# Reading a nanobody interface on a Ylxp-like protein

The target is a Ylxp-like protein from Heliobacteriaceae, possibly a single domain of it: MSVGYSEVSLRIHGVDSLKGKRRVLKSIVERLRGKFNISVAEVDQHDLWQASVIGLAVVSNDRTHIRQVLDAAVRQIEGSGEVDVVAVDTEVF

The starting binder is a nanobody (VHH): EVQLVESGGGLVQPGGSLRLSCAASGRISSTNPMAWYRQAPGKGRELVAGIILNGITYYADSVKGRFTISRDNAKNTLYLQMNSLRPEDTAVYYCVAGRTGSVKPLLEAVEDSLYWGQGTLVTVSS

Predicted structure:
Amino acid sequence: MSVGYSEVSLRIHGVDSLKGKRRVLKSIVERLRGKFNISVAEVDQHDLWQASVIGLAVVSNDRTHIRQVLDAAVRQIEGSGEVDVVAVDTEVF
Amino acid sequence: EVQLVESGGGLVQPGGSLRLSCAASGRISSTNPMAWYRQAPGKGRELVAGIILNGITYYADSVKGRFTISRDNAKNTLYLQMNSLRPEDTAVYYCVAGRTGSVKPLLEAVEDSLYWGQGTLVTVSS
């Protein structure tokens, strides 16, 4: 079994409060959980309105599957229109 | 402010078992990733096992199948069940927690970005 972990740094558009940010992130997280079998949560920058770091984790015995799921999840985030992905850091262990 | 207090170390014969505990206090919660590191005499610190996002666990290859990491969020306590102990498991074991939810400091051993316990000695010897 291997674990794939990505930290995805985001810039969030069009929000002026933590409540607005949480609404945007909740939507992203729910869509990811609905489409992929992954673990996802905000892991840093909780107190910033226009920024966030999202952690993504996948467990599998197939490293190719891990990479495919993580890449697809990042592309899903990029496609939301409400955020920019500014960095992605990935480790498989 | 933040305290990590390890217990459960001791002397055990090869093939034996020990259970380490780490009581976390202060601003450590279930959202902080946690891990066990160890340092054998004359060697650097190495990652043994960790718990990250949503309770996902990982292990160093040298301990897979023998050690089990677990966390009781209600007690704010991290555990390491060590079975089938070998002389090469002899080390000071450290409880470690991330300062944020980010796992990178735990994986990259960025010591200034981590909270560290004082350690508990495990000796595996005939």

The site lies mostly on the target's β-strands, where V3, Y5, A57 and F93 offer nonpolar surface and E7, D44, D89 and E91 carry negative charge. The binder meets it chiefly through its CDR2 and CDR3 loops. Residues are numbered sequentially along each chain, without an antibody scheme.

All structures and binding effects here come from computed predictions, not measurements. Each trial makes replacements in the parent sequence, meaning the best binder so far.

## The target's sheet, from Y5 to F93

Is it true that L53Y would leave predicted binding unaffected? No, it would drop sharply. In CDR2, L53 rests against target Y5, S39, V40, G55, L56 and A57, whereas the tyrosine variant cannot be placed reliably. A longer, rigid ring may not fit a space that suits leucine.

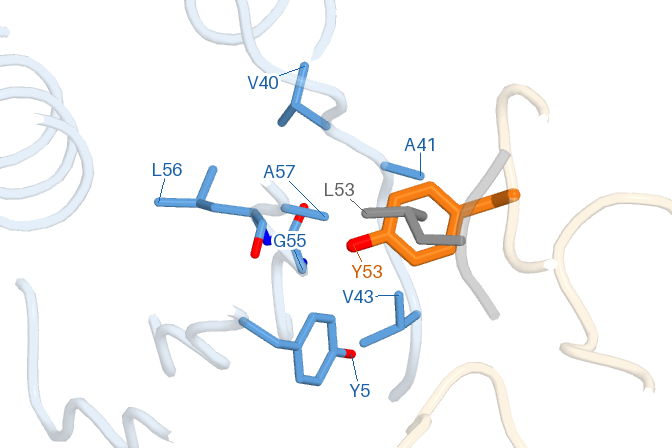
L53Y is shown near target Y5, V40 and A57, with the old side chain gray, the new one orange and target residues blue. These views use one predicted model apiece and draw its polar contacts as dashes; only those that persist from model to model count as bonds in the text.

Is predicted binding lower or higher after K104F? Much lower. In CDR3, K104 lies against target E7 and forms a salt bridge with target D89. With phenylalanine, no dependable complex emerges. A bulky aromatic ring probably sits poorly by these acids, and nothing is added to replace the lost charge.

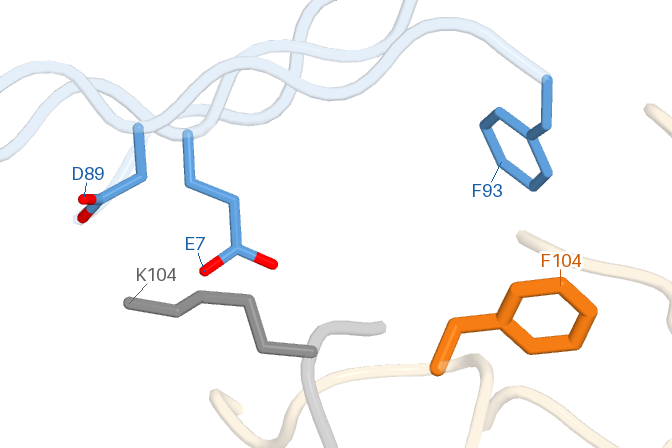
K104F is overlaid on the parent pose beside target E7, D89 and F93.

Y58I would impair recognition of the target: true? Not true; predicted recognition improves greatly. At this CDR2 position tyrosine touches only target F93, while isoleucine reaches both F93 and V3. Its branched, nonpolar side chain seems to fit that hydrophobic patch better. Elsewhere, binder T100 gains a hydrogen bond to target D44, and binder K104 loses its contact with target E7. I58 enters the parent sequence.

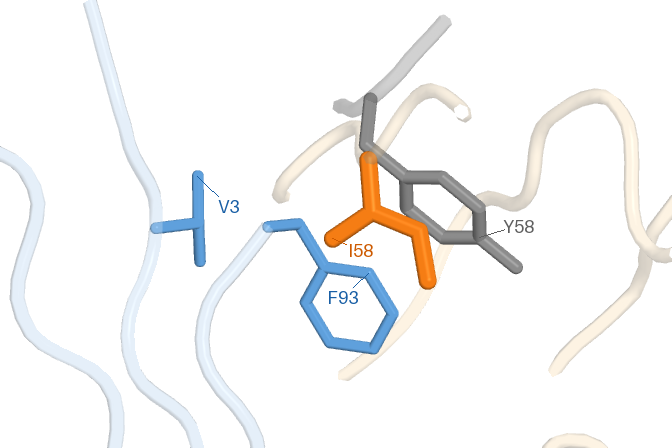
Y58I is shown with target V3 and F93.

If we swap in G98D, S102N and A109R, does the binder hold on any differently? Yes, its modelled hold is far weaker, with no settled placement. Of these CDR3 residues, only S102 has steady target contacts, including a hydrogen bond to target E7 and a backbone pairing with target V43. Asparagine might disturb these, but the two new charges could also reshape the loop.

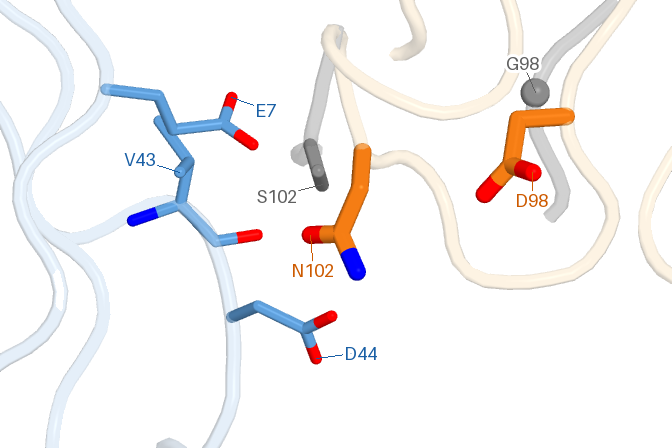
S102N and G98D are overlaid on the parent pose near target E7, V43 and D44.

Would N54V with I58D leave binding unaffected? No, it is predicted to fall steeply. In CDR2, N54 only grazes target S39 and V40, while I58 sits on target V3 and F93. The variant has no trustworthy pose. Putting a charge against that hydrophobic patch is a likely cost, though the valine may contribute.

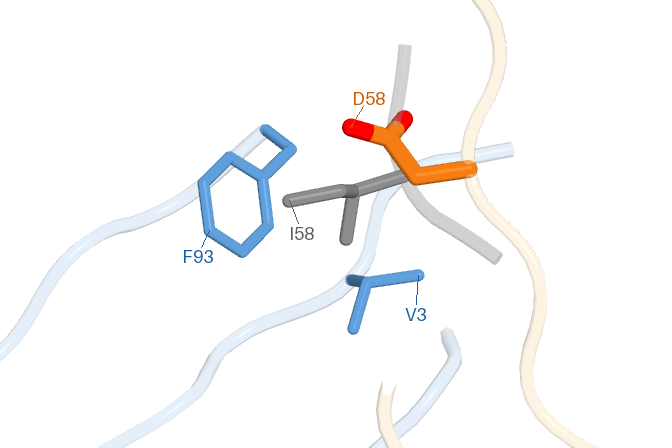
I58D is shown with target V3 and F93.

## The acidic edge and the CDR2 contacts

Is predicted binding lower or higher after K104A, L107M and E108R? Higher. Binder A104 gives up lysine's salt bridge to target D89 and makes a backbone hydrogen bond to target E7. Binder R108 now pairs with D89, where glutamate had no steady contact. Binder M107 extends leucine's contact with target F93 to Y5, D89 and E91, although binder L53 slips off target S39.

The positive charge has in effect moved along CDR3 while packing has broadened, and either could explain the gain. All three replacements join the parent sequence.

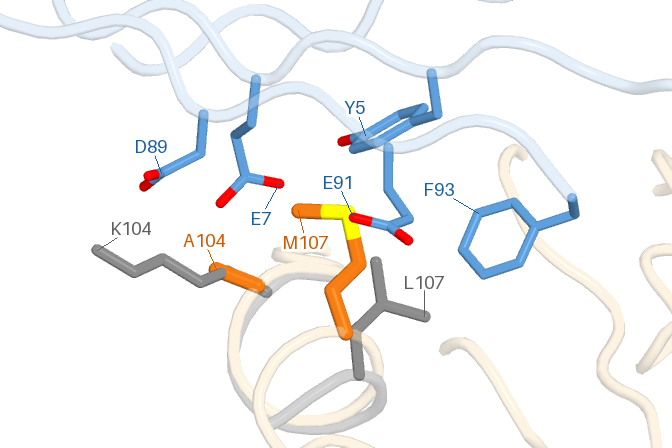
L107M and K104A are shown among target Y5, E7, D89, E91 and F93.

L53W, I58A and A104Y would together impair recognition: true? True, and severely so in the prediction. In the parent sequence, L53 touches target Y5 and G55, I58 covers target V3 and F93, and A104 has its backbone bond to target E7. The variant finds no convincing fit. Large rings may crowd positions 53 and 104, while alanine may leave a gap at 58.

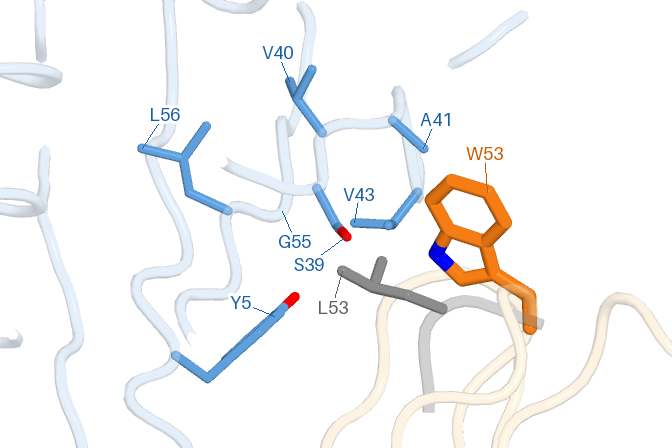
L53W is overlaid on the parent pose by target Y5, S39, V40 and G55.

With I56F, T57I and R108G swapped in, does the binder hold on differently? Yes, it is expected to hold far less well, and its position becomes uncertain. Binder I56 leans on target V3, which binder T57 only brushes. Glycine at 108 removes the salt bridge to target D89 and may loosen CDR3, but crowding in CDR2 is also possible.

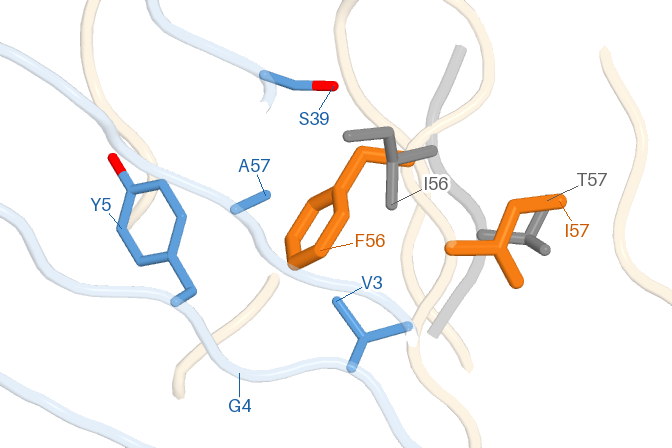
I56F and T57I are overlaid on the parent pose near target V3, Y5 and A57.

Is it true that T57I with R108Y would make no difference? No, computed binding drops a long way, and no reliable pose remains. Tyrosine cannot reproduce arginine's charge pairing with target D89, which may be the problem. However, both trials that remove R108 also carry T57I, beside target V3, so their effects cannot be separated.

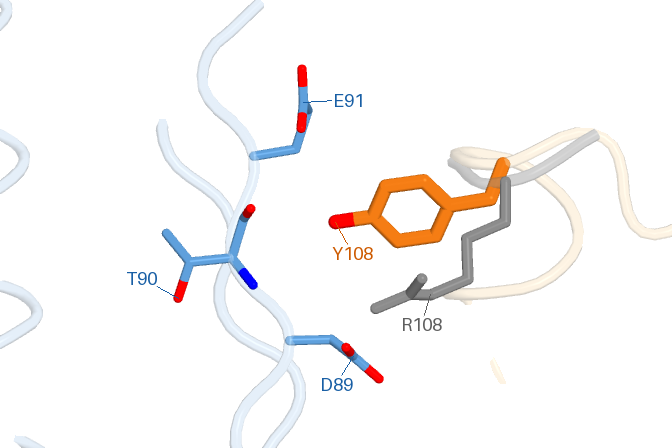
R108Y is overlaid on the parent pose beside target D89, T90 and E91.

## Around target Y5 and E7

Does predicted binding go down or up after L53W, T100P and S102G? Far down, with no well-defined complex. Binder T100 and S102 hydrogen-bond to target D44 and E7 respectively, and both lose their hydroxyl groups. Proline and glycine may also upset the backbone pairing with target V43, while tryptophan may crowd leucine's place by target Y5 and G55.

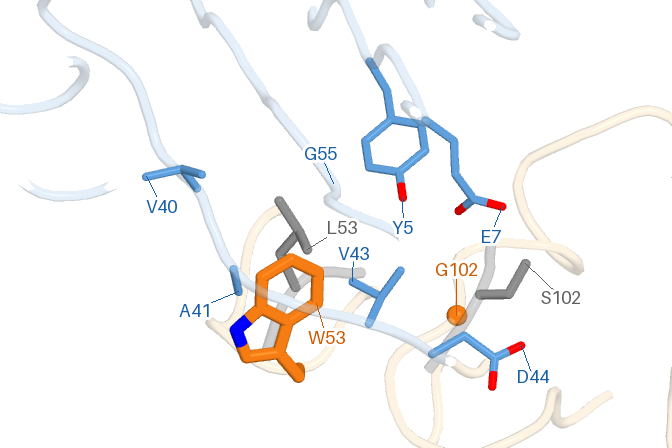
L53W and S102G are overlaid on the parent pose near target Y5, E7, V43 and G55.

I52Y with A104R would impair recognition: true? True; modelled recognition is much poorer. In the parent sequence, I52 of CDR2 rests on target Y5 and A104 bonds through the backbone to target E7. The variant cannot be positioned with confidence. Arginine looks suited to the nearby acids, but either larger side chain might be hard to accommodate.

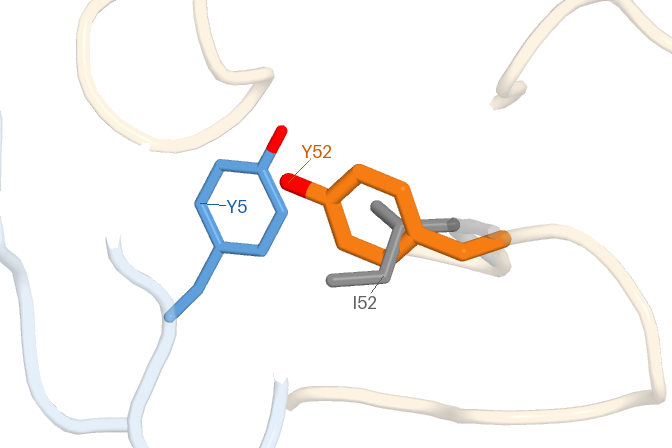
I52Y is overlaid on the parent pose next to target Y5.

If we swap in T100N, V103A and A104L, does the hold change? Not really; it is predicted to be about the same. Binder N100 keeps the hydrogen bond to target D44. Binder A103 still touches target Y5 and bonds to E7, adding a backbone bond to Y5. Binder L104 trades alanine's backbone bond for packing against target Y5, E7, D89 and E91.

Elsewhere, binder L53 gains contacts, while losses include the salt bridge from binder D61 to target R63 and the hydrogen bond from binder K64 to the backbone of target F93. These shifts may offset each other, and the parent sequence is retained.

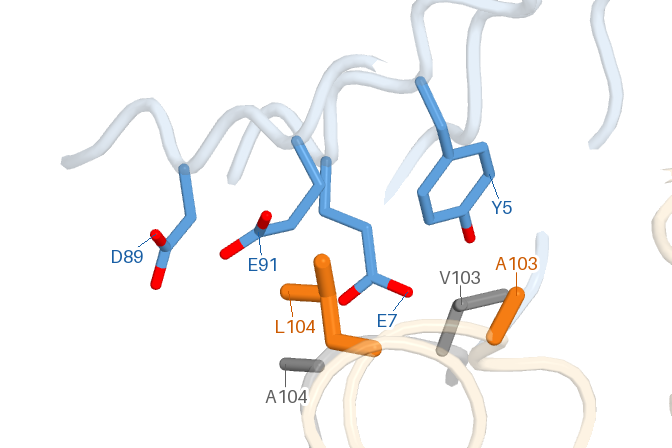
A104L and V103A are shown with target Y5, E7, D89 and E91.

Would N54D and M107Y leave binding unaffected? No, predicted binding rises. Binder N54 has no steady contact in the parent sequence, whereas D54 touches and hydrogen-bonds to target S39. Binder Y107 meets target Y5, D89, E91 and F93 just as methionine does, though its ring may suit the aromatic neighbours better.

Binder L53 also gains target S39, V40 and A57 while leaving G55, and binder L47 and I52 lose target F93 and Y5 respectively. Neither replacement is tested alone, and both pass into the parent sequence.

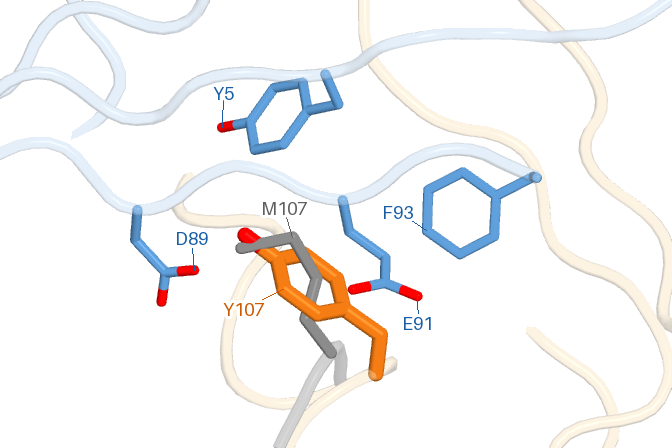
M107Y is shown against target Y5, D89, E91 and F93.

## The target's V43 strand and its flanking contacts

Is binding expected to be lower or higher after L53I, T100S and G101N? Much lower, and the pose is unresolved. In the parent sequence, L53 lies on target Y5, S39, V40 and A57, T100 bonds to target D44, and G101 pairs backbones with target V43. The first two replacements are conservative, but losing glycine may restrict a backbone shape that CDR3 needs.

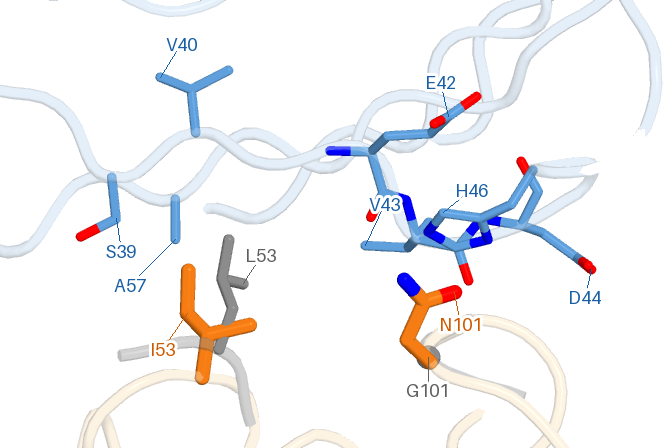
L53I and G101N are overlaid on the parent pose near target S39, V40, V43 and A57.

G101N alone would impair recognition: true? True; the predicted loss is large. Asparagine keeps the backbone bond to target V43 and even adds packing there, but binder T100 loses its hydrogen bond to target D44, and binder L53 leaves target A57. A side chain here seems to nudge the binder out of position. This replacement could be enough to explain the previous trial.

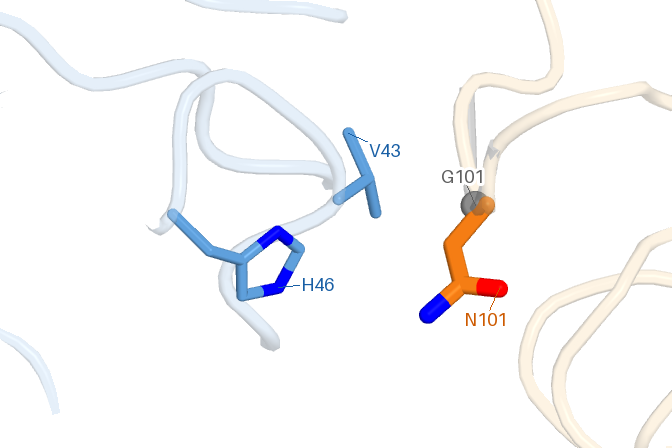
G101N is shown with target V43 and H46.

Does a binder carrying L53N and S102D hold on any differently? Yes, its computed hold weakens greatly, leaving no credible placement. Asparagine puts a polar group where leucine covers target Y5, V40 and A57. Aspartate puts a negative charge where serine bonds to target E7, inviting repulsion. Either mismatch could be responsible.

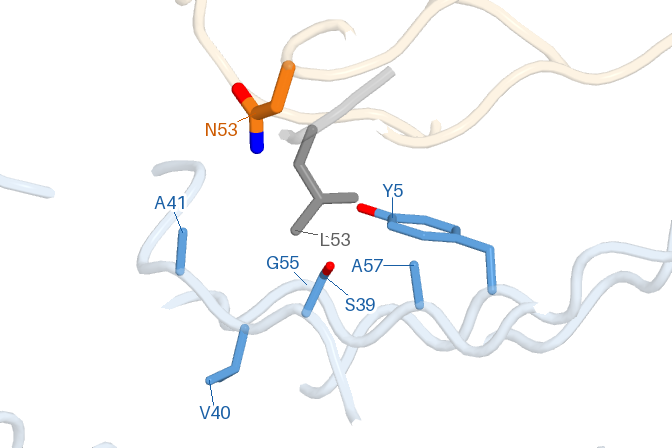
L53N is overlaid on the parent pose among target Y5, S39, V40 and A57.

Is it true that G101V with R108G would leave binding as it is? No, predicted binding falls heavily, and no clear complex forms. Valine adds a branched side chain where binder G101 pairs with target V43, plausibly straining the loop. Removing binder R108 also forfeits its salt bridges, which in this parent sequence reach both target D89 and E91.

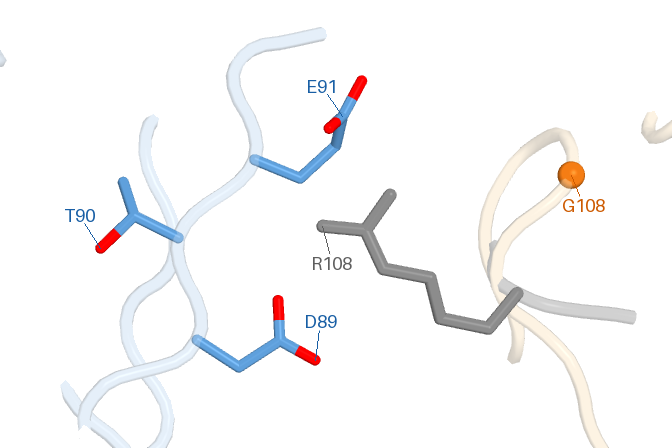
R108G is overlaid on the parent pose beside target D89, T90 and E91.

## The whole interface

The best design carries N54D, Y58I, K104A, L107Y and E108R relative to the start. Its interface is modelled with confidence, and its predicted binding is far better than that of the starting binder.

Its sequence is: EVQLVESGGGLVQPGGSLRLSCAASGRISSTNPMAWYRQAPGKGRELVAGIILDGITIYADSVKGRFTISRDNAKNTLYLQMNSLRPEDTAVYYCVAGRTGSVAPLYRAVEDSLYWGQGTLVTVSS

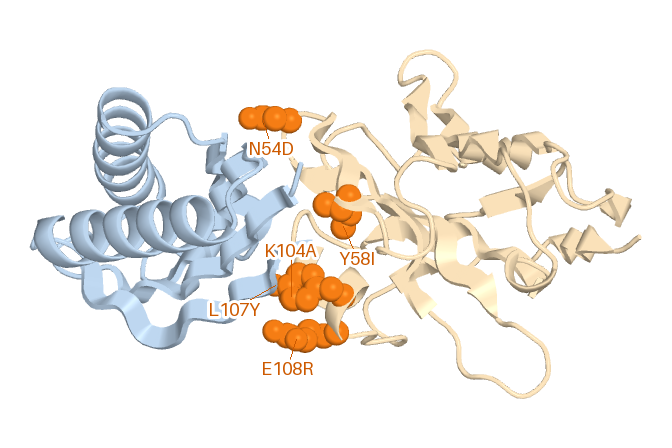
The final complex is shown with the target pale blue, the binder pale orange and the side chains that differ from the start as orange spheres.

In CDR2, the predictions favor medium-sized aliphatic side chains: L53 against target Y5, V40 and A57, I56 against target V3 and V59, and I58 across target V3 and F93. Isoleucine at 58 is the only gain traced to a single replacement. Beside these, binder D54 supplies a hydrogen-bond partner for target S39.

In CDR3, they favor glycine at 101 for backbone pairing with target V43, flanked by small, neutral polar residues at 100 and 102 that bond to target D44 and E7. Binder V103 adds a compact nonpolar contact with target Y5. The best-ranked designs also place a broad side chain, methionine or tyrosine, at 107 over target Y5 and F93, and arginine at 108 facing target D89 and E91. Alongside that arginine, alanine serves at 104.

The predictions argue most directly against tyrosine at binder position 53, phenylalanine at 104 and asparagine at 101. Combined replacements also suggest avoiding tryptophan or a polar residue at 53, acids at 58 or 102, and loss of the positive charge at 108.